Substitutions in a minibinder against the molybdopterin synthase sulfur carrier subunit

The target is the bacterial molybdopterin synthase sulfur carrier subunit.

Target sequence: MARTVNVLAFAGARDIVGASQLSIKLAPDTVTAGHLMDQLCERFQPLAGYRHIVRLAVNGHYVEAEALLADGDEVALIPPVAGG

Starting binder sequence: SPEAERIARKLLREYGNDADKAVNELKRLKREGVPQSILEEALIIYYREALGVSRKTILLAVRVEL

The two are predicted to dock like this:
Amino acid sequence: MARTVNVLAFAGARDIVGASQLSIKLAPDTVTAGHLMDQLCERFQPLAGYRHIVRLAVNGHYVEAEALLADGDEVALIPPVAGG
Amino acid sequence: SPEAERIARKLLREYGNDADKAVNELKRLKREGVPQSILEEALIIYYREALGVSRKTILLAVRVEL
């Protein structure tokens, strides 16, 4: 059963990904937010150097890497506030 | 606010879902002295309408854009 999430990229994350919004089909063993971040870093290699300062939010709530993902989730890449 | 709504409608009309251009226009307005609260409200309206992003997510993201 295929699961798809809507990945949203803001500010510097949008620059790295090259889009504001991506539909990402989850691999069968991609079950957590951390697994998704691994998948994104493989696809968008510059994201790997940025990943430890980017927060993830699922459906409007900040999450830790262990958070489970479901089909249709909205997953946001939220970088830190730059300068102020 | 009526000012924020007007700005958001202009962004939608001129840029559609091109968030980079919309955010750059808001940054230009910030330099011209438009209050931050107005710009943030306009961005919230723009993201909801242009990209269909949930309000909860928009509120987390708005400060990192401007």

Every structure and every effect on binding described here is a computed prediction, not a measurement.

Step 1. Changing A to I at position 19 and S to A at position 54 of the starting binder is expected to reduce affinity. In helix 2, I19 rests against target R14 just as alanine does. In the loop, A54 keeps the backbone hydrogen bond to target E74 but loses the one made by the serine hydroxyl. That loss is a plausible cause, though the pairing leaves the blame uncertain. The starting design remains the current lead.

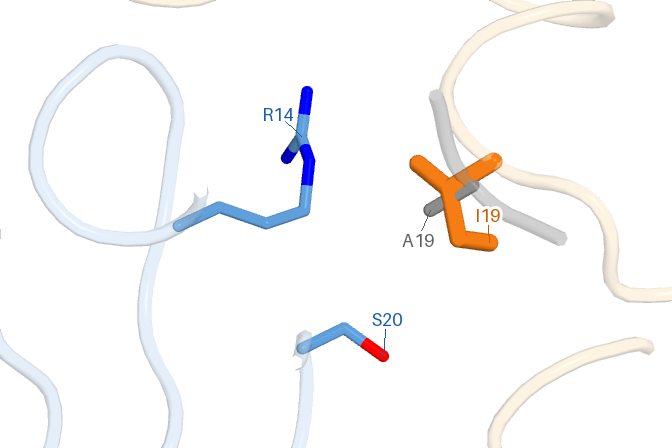
A to I at position 19, with the old side chain in gray, the new one in orange, and target R14 and S20 in blue. Only one of the repeated predictions is pictured each time, with dashes for its possible hydrogen bonds; the discussion ignores those that don't recur across predictions.

Step 2. With V to W at position 53 and L to W at position 60, computed binding goes down. Loop residue W53 reaches beyond target L8 to F10 and S20 and hydrogen-bonds to Q21, while W60 in helix 4 adds target F10 and A57. Elsewhere, binder A19 and Y47 lose their hold on target R14, and Y47 also leaves F10. The bulky rings may win their contacts by displacing others, and neither is kept.

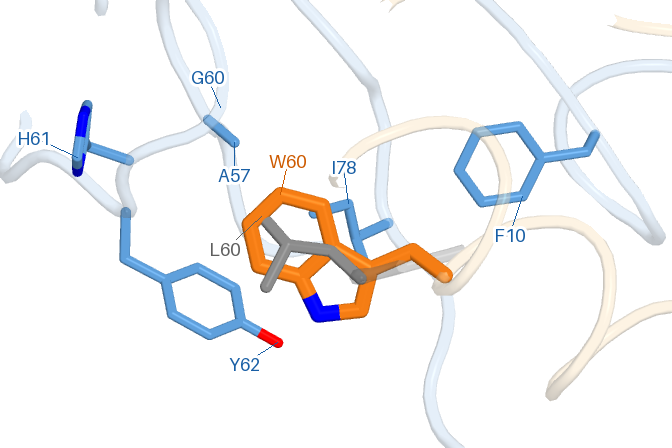
L to W at position 60, with target F10, A57, G60, Y62 and I78.

Step 3. V to M at position 64 gives a poorer predicted binder. This helix 4 valine sits against target A11, I78, P79 and V81, and methionine trades A11 for P80. A short, branched side chain seems to fit this nonpolar patch better than a long, flexible one, so valine stays.

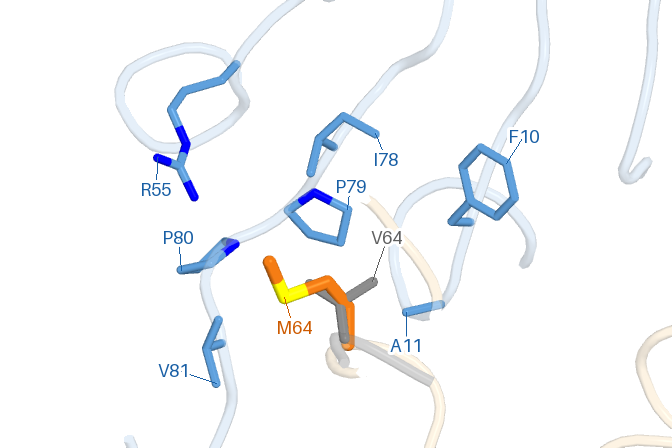
V to M at position 64, with target A11, I78, P79, P80 and V81.

Step 4. Y to F at position 47 is predicted to boost binding. The helix 3 ring still lies against target F10, but without its hydroxyl it no longer hydrogen-bonds to target R14. That bond may not repay the cost of taking a polar group out of water. The F47 design becomes the current lead.

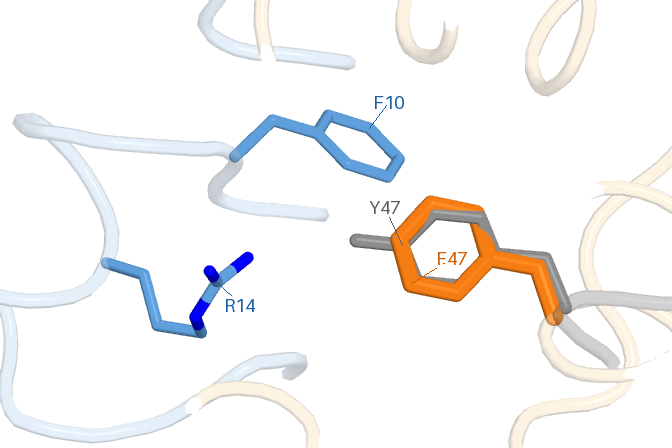
Y to F at position 47, with target F10 and R14.

Step 5. R to E at position 63 is predicted to be tolerated, with binding essentially unchanged. Either side chain on helix 4 only grazes target V81, which may be why reversing the charge matters so little. The current lead keeps R63.

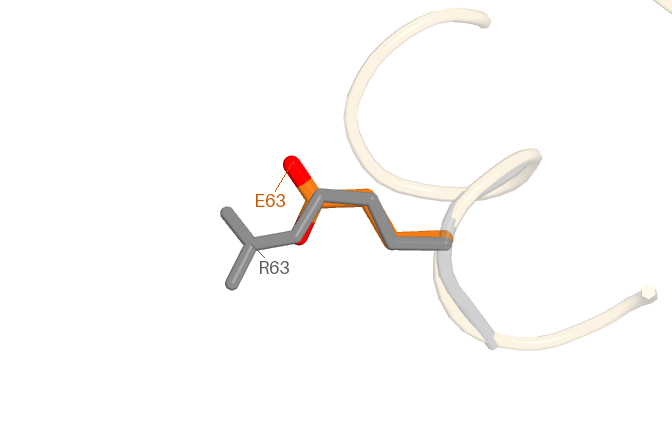
R to E at position 63, with no target residue near enough to draw.

Step 6. Together, L to F at position 51 and I to A at position 58 are expected to enhance affinity. In helix 3, F51 retains leucine's contact with target S20 and backbone hydrogen bond to Q21, and now also leans on Q21. Position 58 in helix 4 has no lasting target contact in either form. Binder V53 gains packing against target F10, and binder T57 against target E74, suggesting a closer fit to which either substitution could contribute. Both are carried forward.

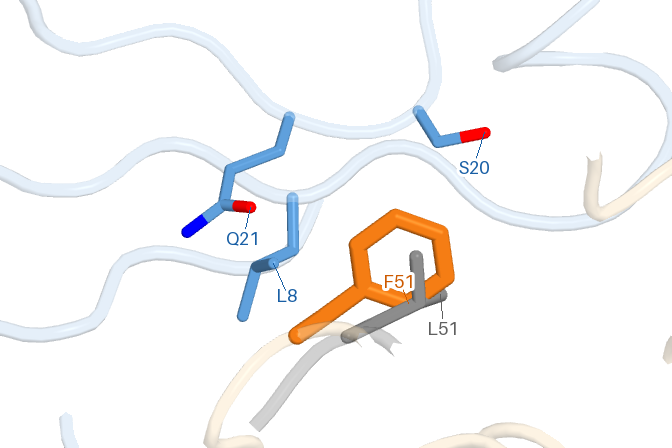
L to F at position 51, with target L8, S20 and Q21.

Step 7. F to Y at position 51 with T to K at position 57 is predicted to be severely damaging. The binder can no longer be placed reliably, so its new contacts are unknown. In the current lead, T57 of helix 4 nestles against target F10 and E74 and hydrogen-bonds to E74 and the G60 backbone. A long lysine probably cannot reproduce that close arrangement, although this step does not separate the two substitutions. Both are dropped.

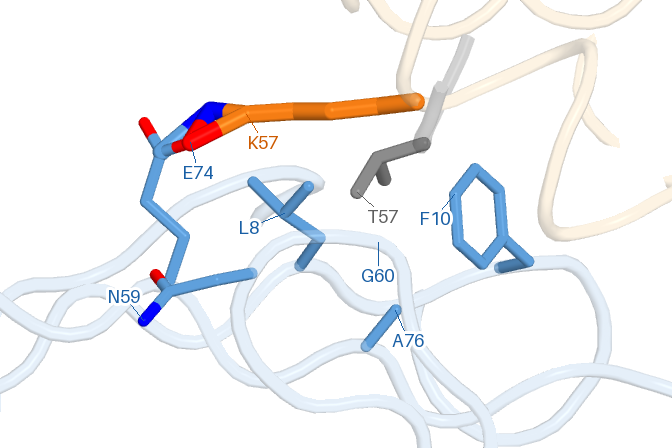
T to K at position 57, with target F10, G60 and E74 among its neighbors.

Step 8. Computed binding goes up with R to S at position 48. Neither residue at this helix 3 site touches the target consistently, and binder F51 loses its backbone hydrogen bond to target Q21, so the contacts do not explain the gain. S48 joins the current lead.

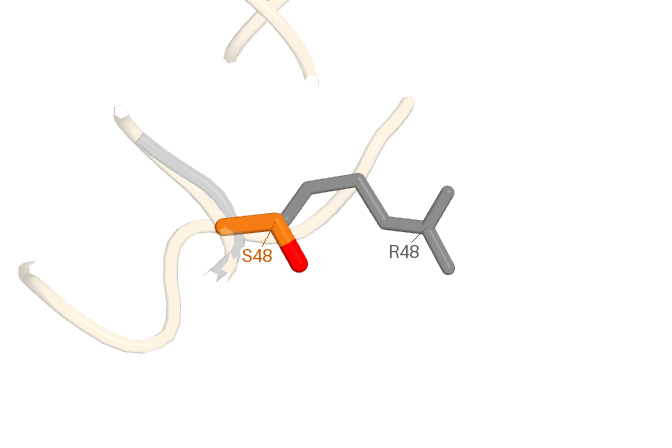
R to S at position 48, with no target residue within drawing range.

Step 9. L to F at position 60 is predicted to diminish binding. The ring keeps leucine's contacts with target Y62 and I78 and adds F10, A57 and G60, while binder F51 gains contacts with target L8 and Q21. However, binder V53 and T57 come away from target F10, and T57 loses its hydrogen bond to the G60 backbone. As in step 2, extra bulk here may disturb more valuable interactions. Leucine is retained.

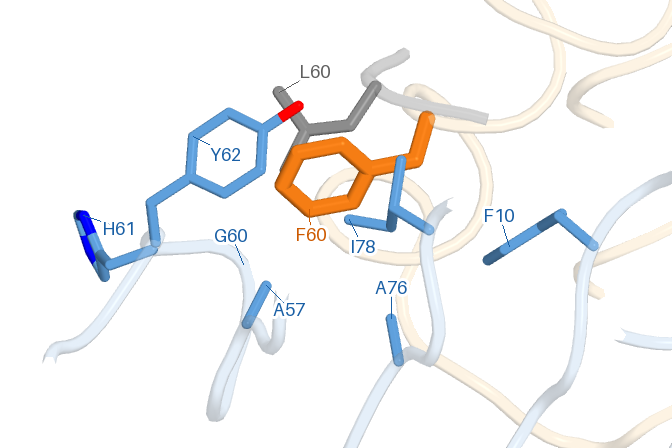
L to F at position 60, with target F10, A57, G60, Y62 and I78.

Step 10. Combining K to N at position 56 with A to K at position 61 makes a far poorer predicted binder. No dependable model of the complex emerges. In the current lead, these helix 4 residues meet target G60 and F10, respectively. Putting a long, charged chain where a methyl group meets an aromatic ring could be disruptive, but losing K56 may also matter. Neither substitution is adopted.

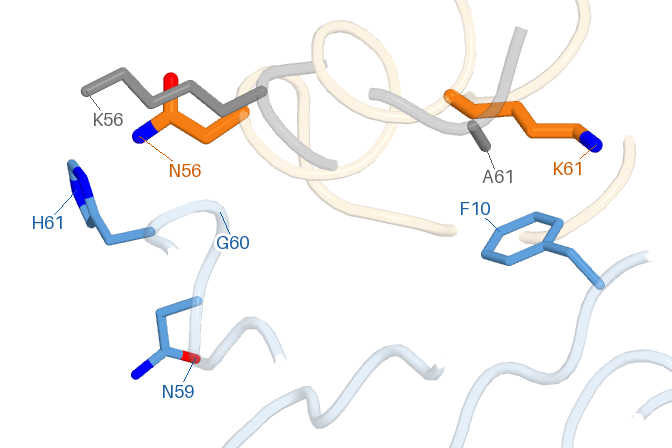
K to N at position 56 and A to K at position 61, with target F10, N59, G60 and H61.

Step 11. On its own, F to Y at position 51 is expected to reduce affinity. Tyrosine still lies against target S20 and adds a hydrogen bond to it, yet, as at position 47, the hydroxyl may cost more in lost hydration than it returns. The decline is milder than in step 7, which suggests that K57 accounts for much of that larger drop. F51 stays.

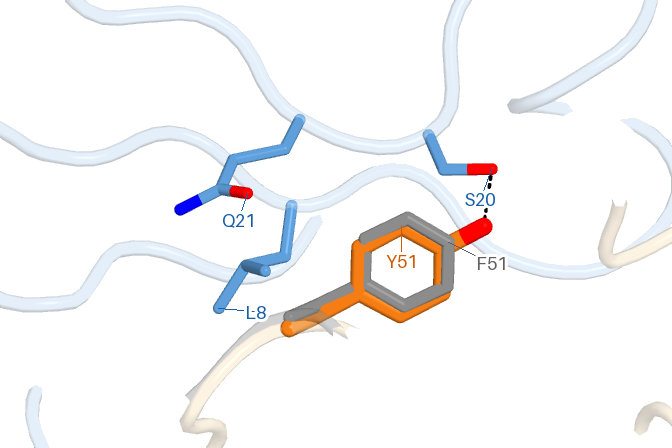
F to Y at position 51, with target L8, S20 and Q21.

Step 12. With V to Y at position 23 and V to A at position 53, computed binding goes down sharply. Y23 in helix 2 makes fuller contact with target R14, but A53 gives up valine's packing against target L8 and F10 and merely brushes L8 and E74. Binder V64 also loses target P79, and binder E65 loses target F10. Weaker nonpolar packing by the loop is a likely contributor, though the large tyrosine could also shift the binder. The current lead is unchanged.

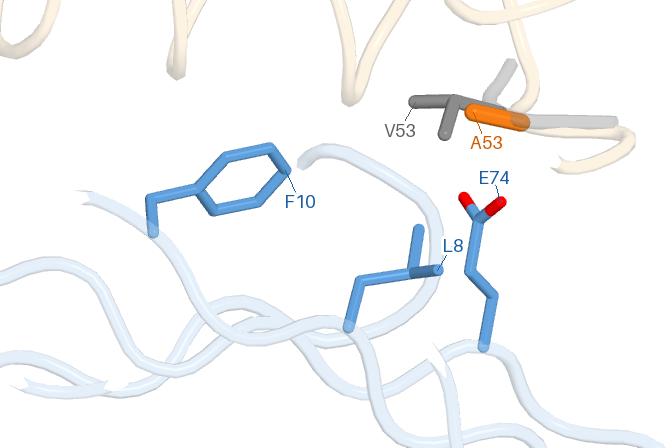
V to A at position 53, with target L8, F10 and E74.

Step 13. E to K at position 65 is predicted to diminish binding greatly. The helix 4 glutamate lies against target F10 and A11, hydrogen-bonds to the A11 backbone and forms a salt bridge with R14. With lysine, the binder's placement becomes uncertain. Lysine's side chain cannot accept a hydrogen bond and would bring positive charge toward R14, which probably explains the loss. E65 is kept.

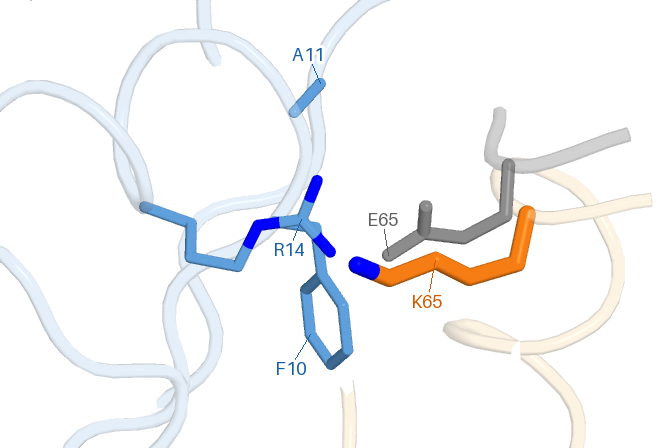
E to K at position 65, with target F10, A11 and R14.

Step 14. S to D at position 54 is expected to reduce affinity steeply. The backbone hydrogen bond to target E74 survives, but the hydroxyl's bond gives way to a negative charge beside that glutamate. Repulsion likely compounds the missing bond, and renewed contacts between binder F51 and target Q21 do not compensate. Serine remains.

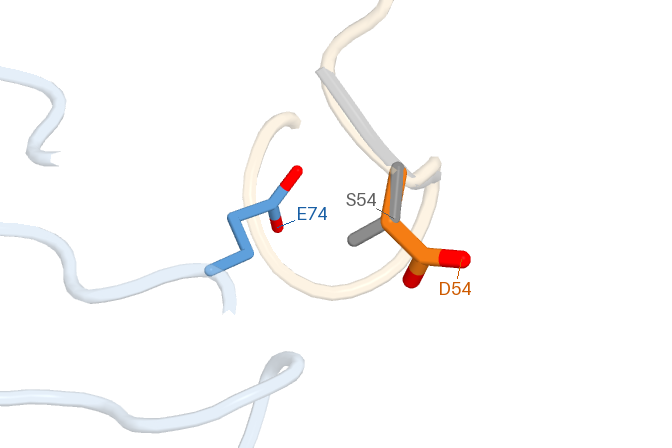
S to D at position 54, with target E74.

Step 15. F to T at position 51 yields a poorer predicted binder. Where phenylalanine rests on target S20, threonine only skims L8, S20 and Q21, and binder V53 loses contact with target F10. Threonine appears too small to fill the space and support the nearby loop, and it is not carried forward.

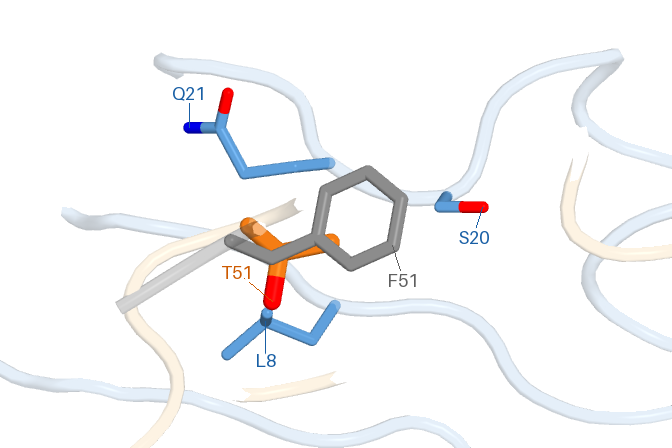
F to T at position 51, with target L8, S20 and Q21.

Step 16. R to F at position 63 is predicted to be damaging. Like arginine and glutamate, phenylalanine makes only glancing contact with target V81, so the contacts offer no explanation for the decline. R63 stays.

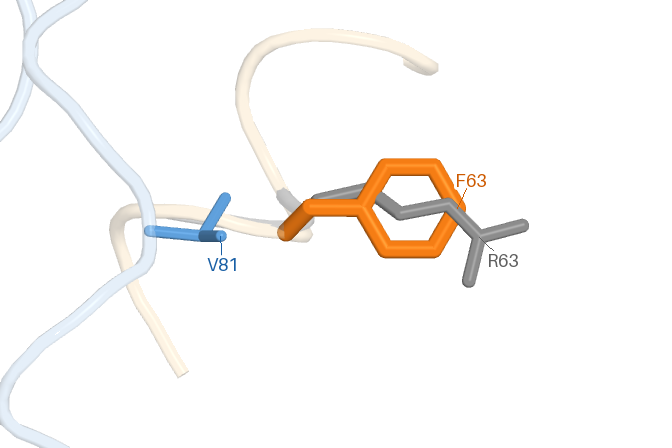
R to F at position 63, with target V81.

The best design overall is the lead from step 8, a far better predicted binder than the start, with a confidently modelled interface. It carries Y to F at position 47, R to S at position 48, L to F at position 51 and I to A at position 58.

Final binder sequence: SPEAERIARKLLREYGNDADKAVNELKRLKREGVPQSILEEALIIYFSEAFGVSRKTALLAVRVEL

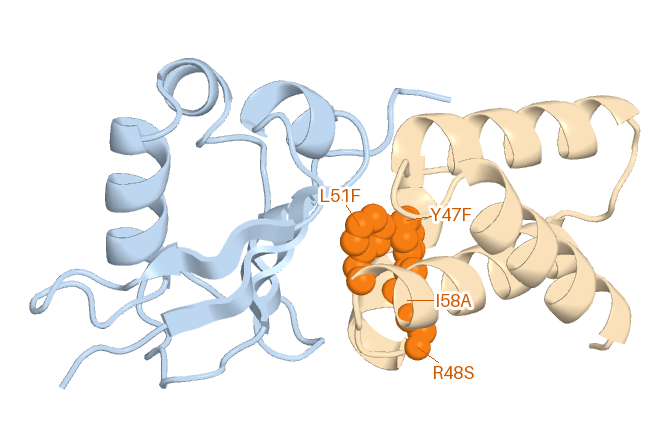
The final complex, with the target in pale blue, the binder in pale orange and the side chains that differ from the start as orange spheres.

The predictions favor a binder that surrounds target F10 and its neighbors with well-fitted nonpolar side chains. Binder F47, V53 and A61 meet F10 itself, L60 covers target Y62 and I78, and V64 covers target A11, I78, P79 and V81. Phenylalanine is preferred to tyrosine at position 47, and to both tyrosine and threonine at position 51, beside target S20. Serine is favored over arginine at position 48 for reasons the contacts do not reveal, while the contribution of A58 is unresolved.

Around that patch, the predictions favor matched polar partners: glutamate at position 65 for target R14 and the A11 backbone, serine at position 54 for target E74, and probably threonine at position 57 for E74 and the target G60 backbone. They strongly disfavor a positive charge facing R14 or a negative one beside E74, and they disfavor larger residues at positions 60 and 64. Paired substitutions also caution against lysine at position 57 or 61 and against resizing V53. On this target, an added contact or hydrogen bond often accompanies lower computed binding, so the predictions favor preserving the fit around F10, R14 and E74 over simply touching more surface.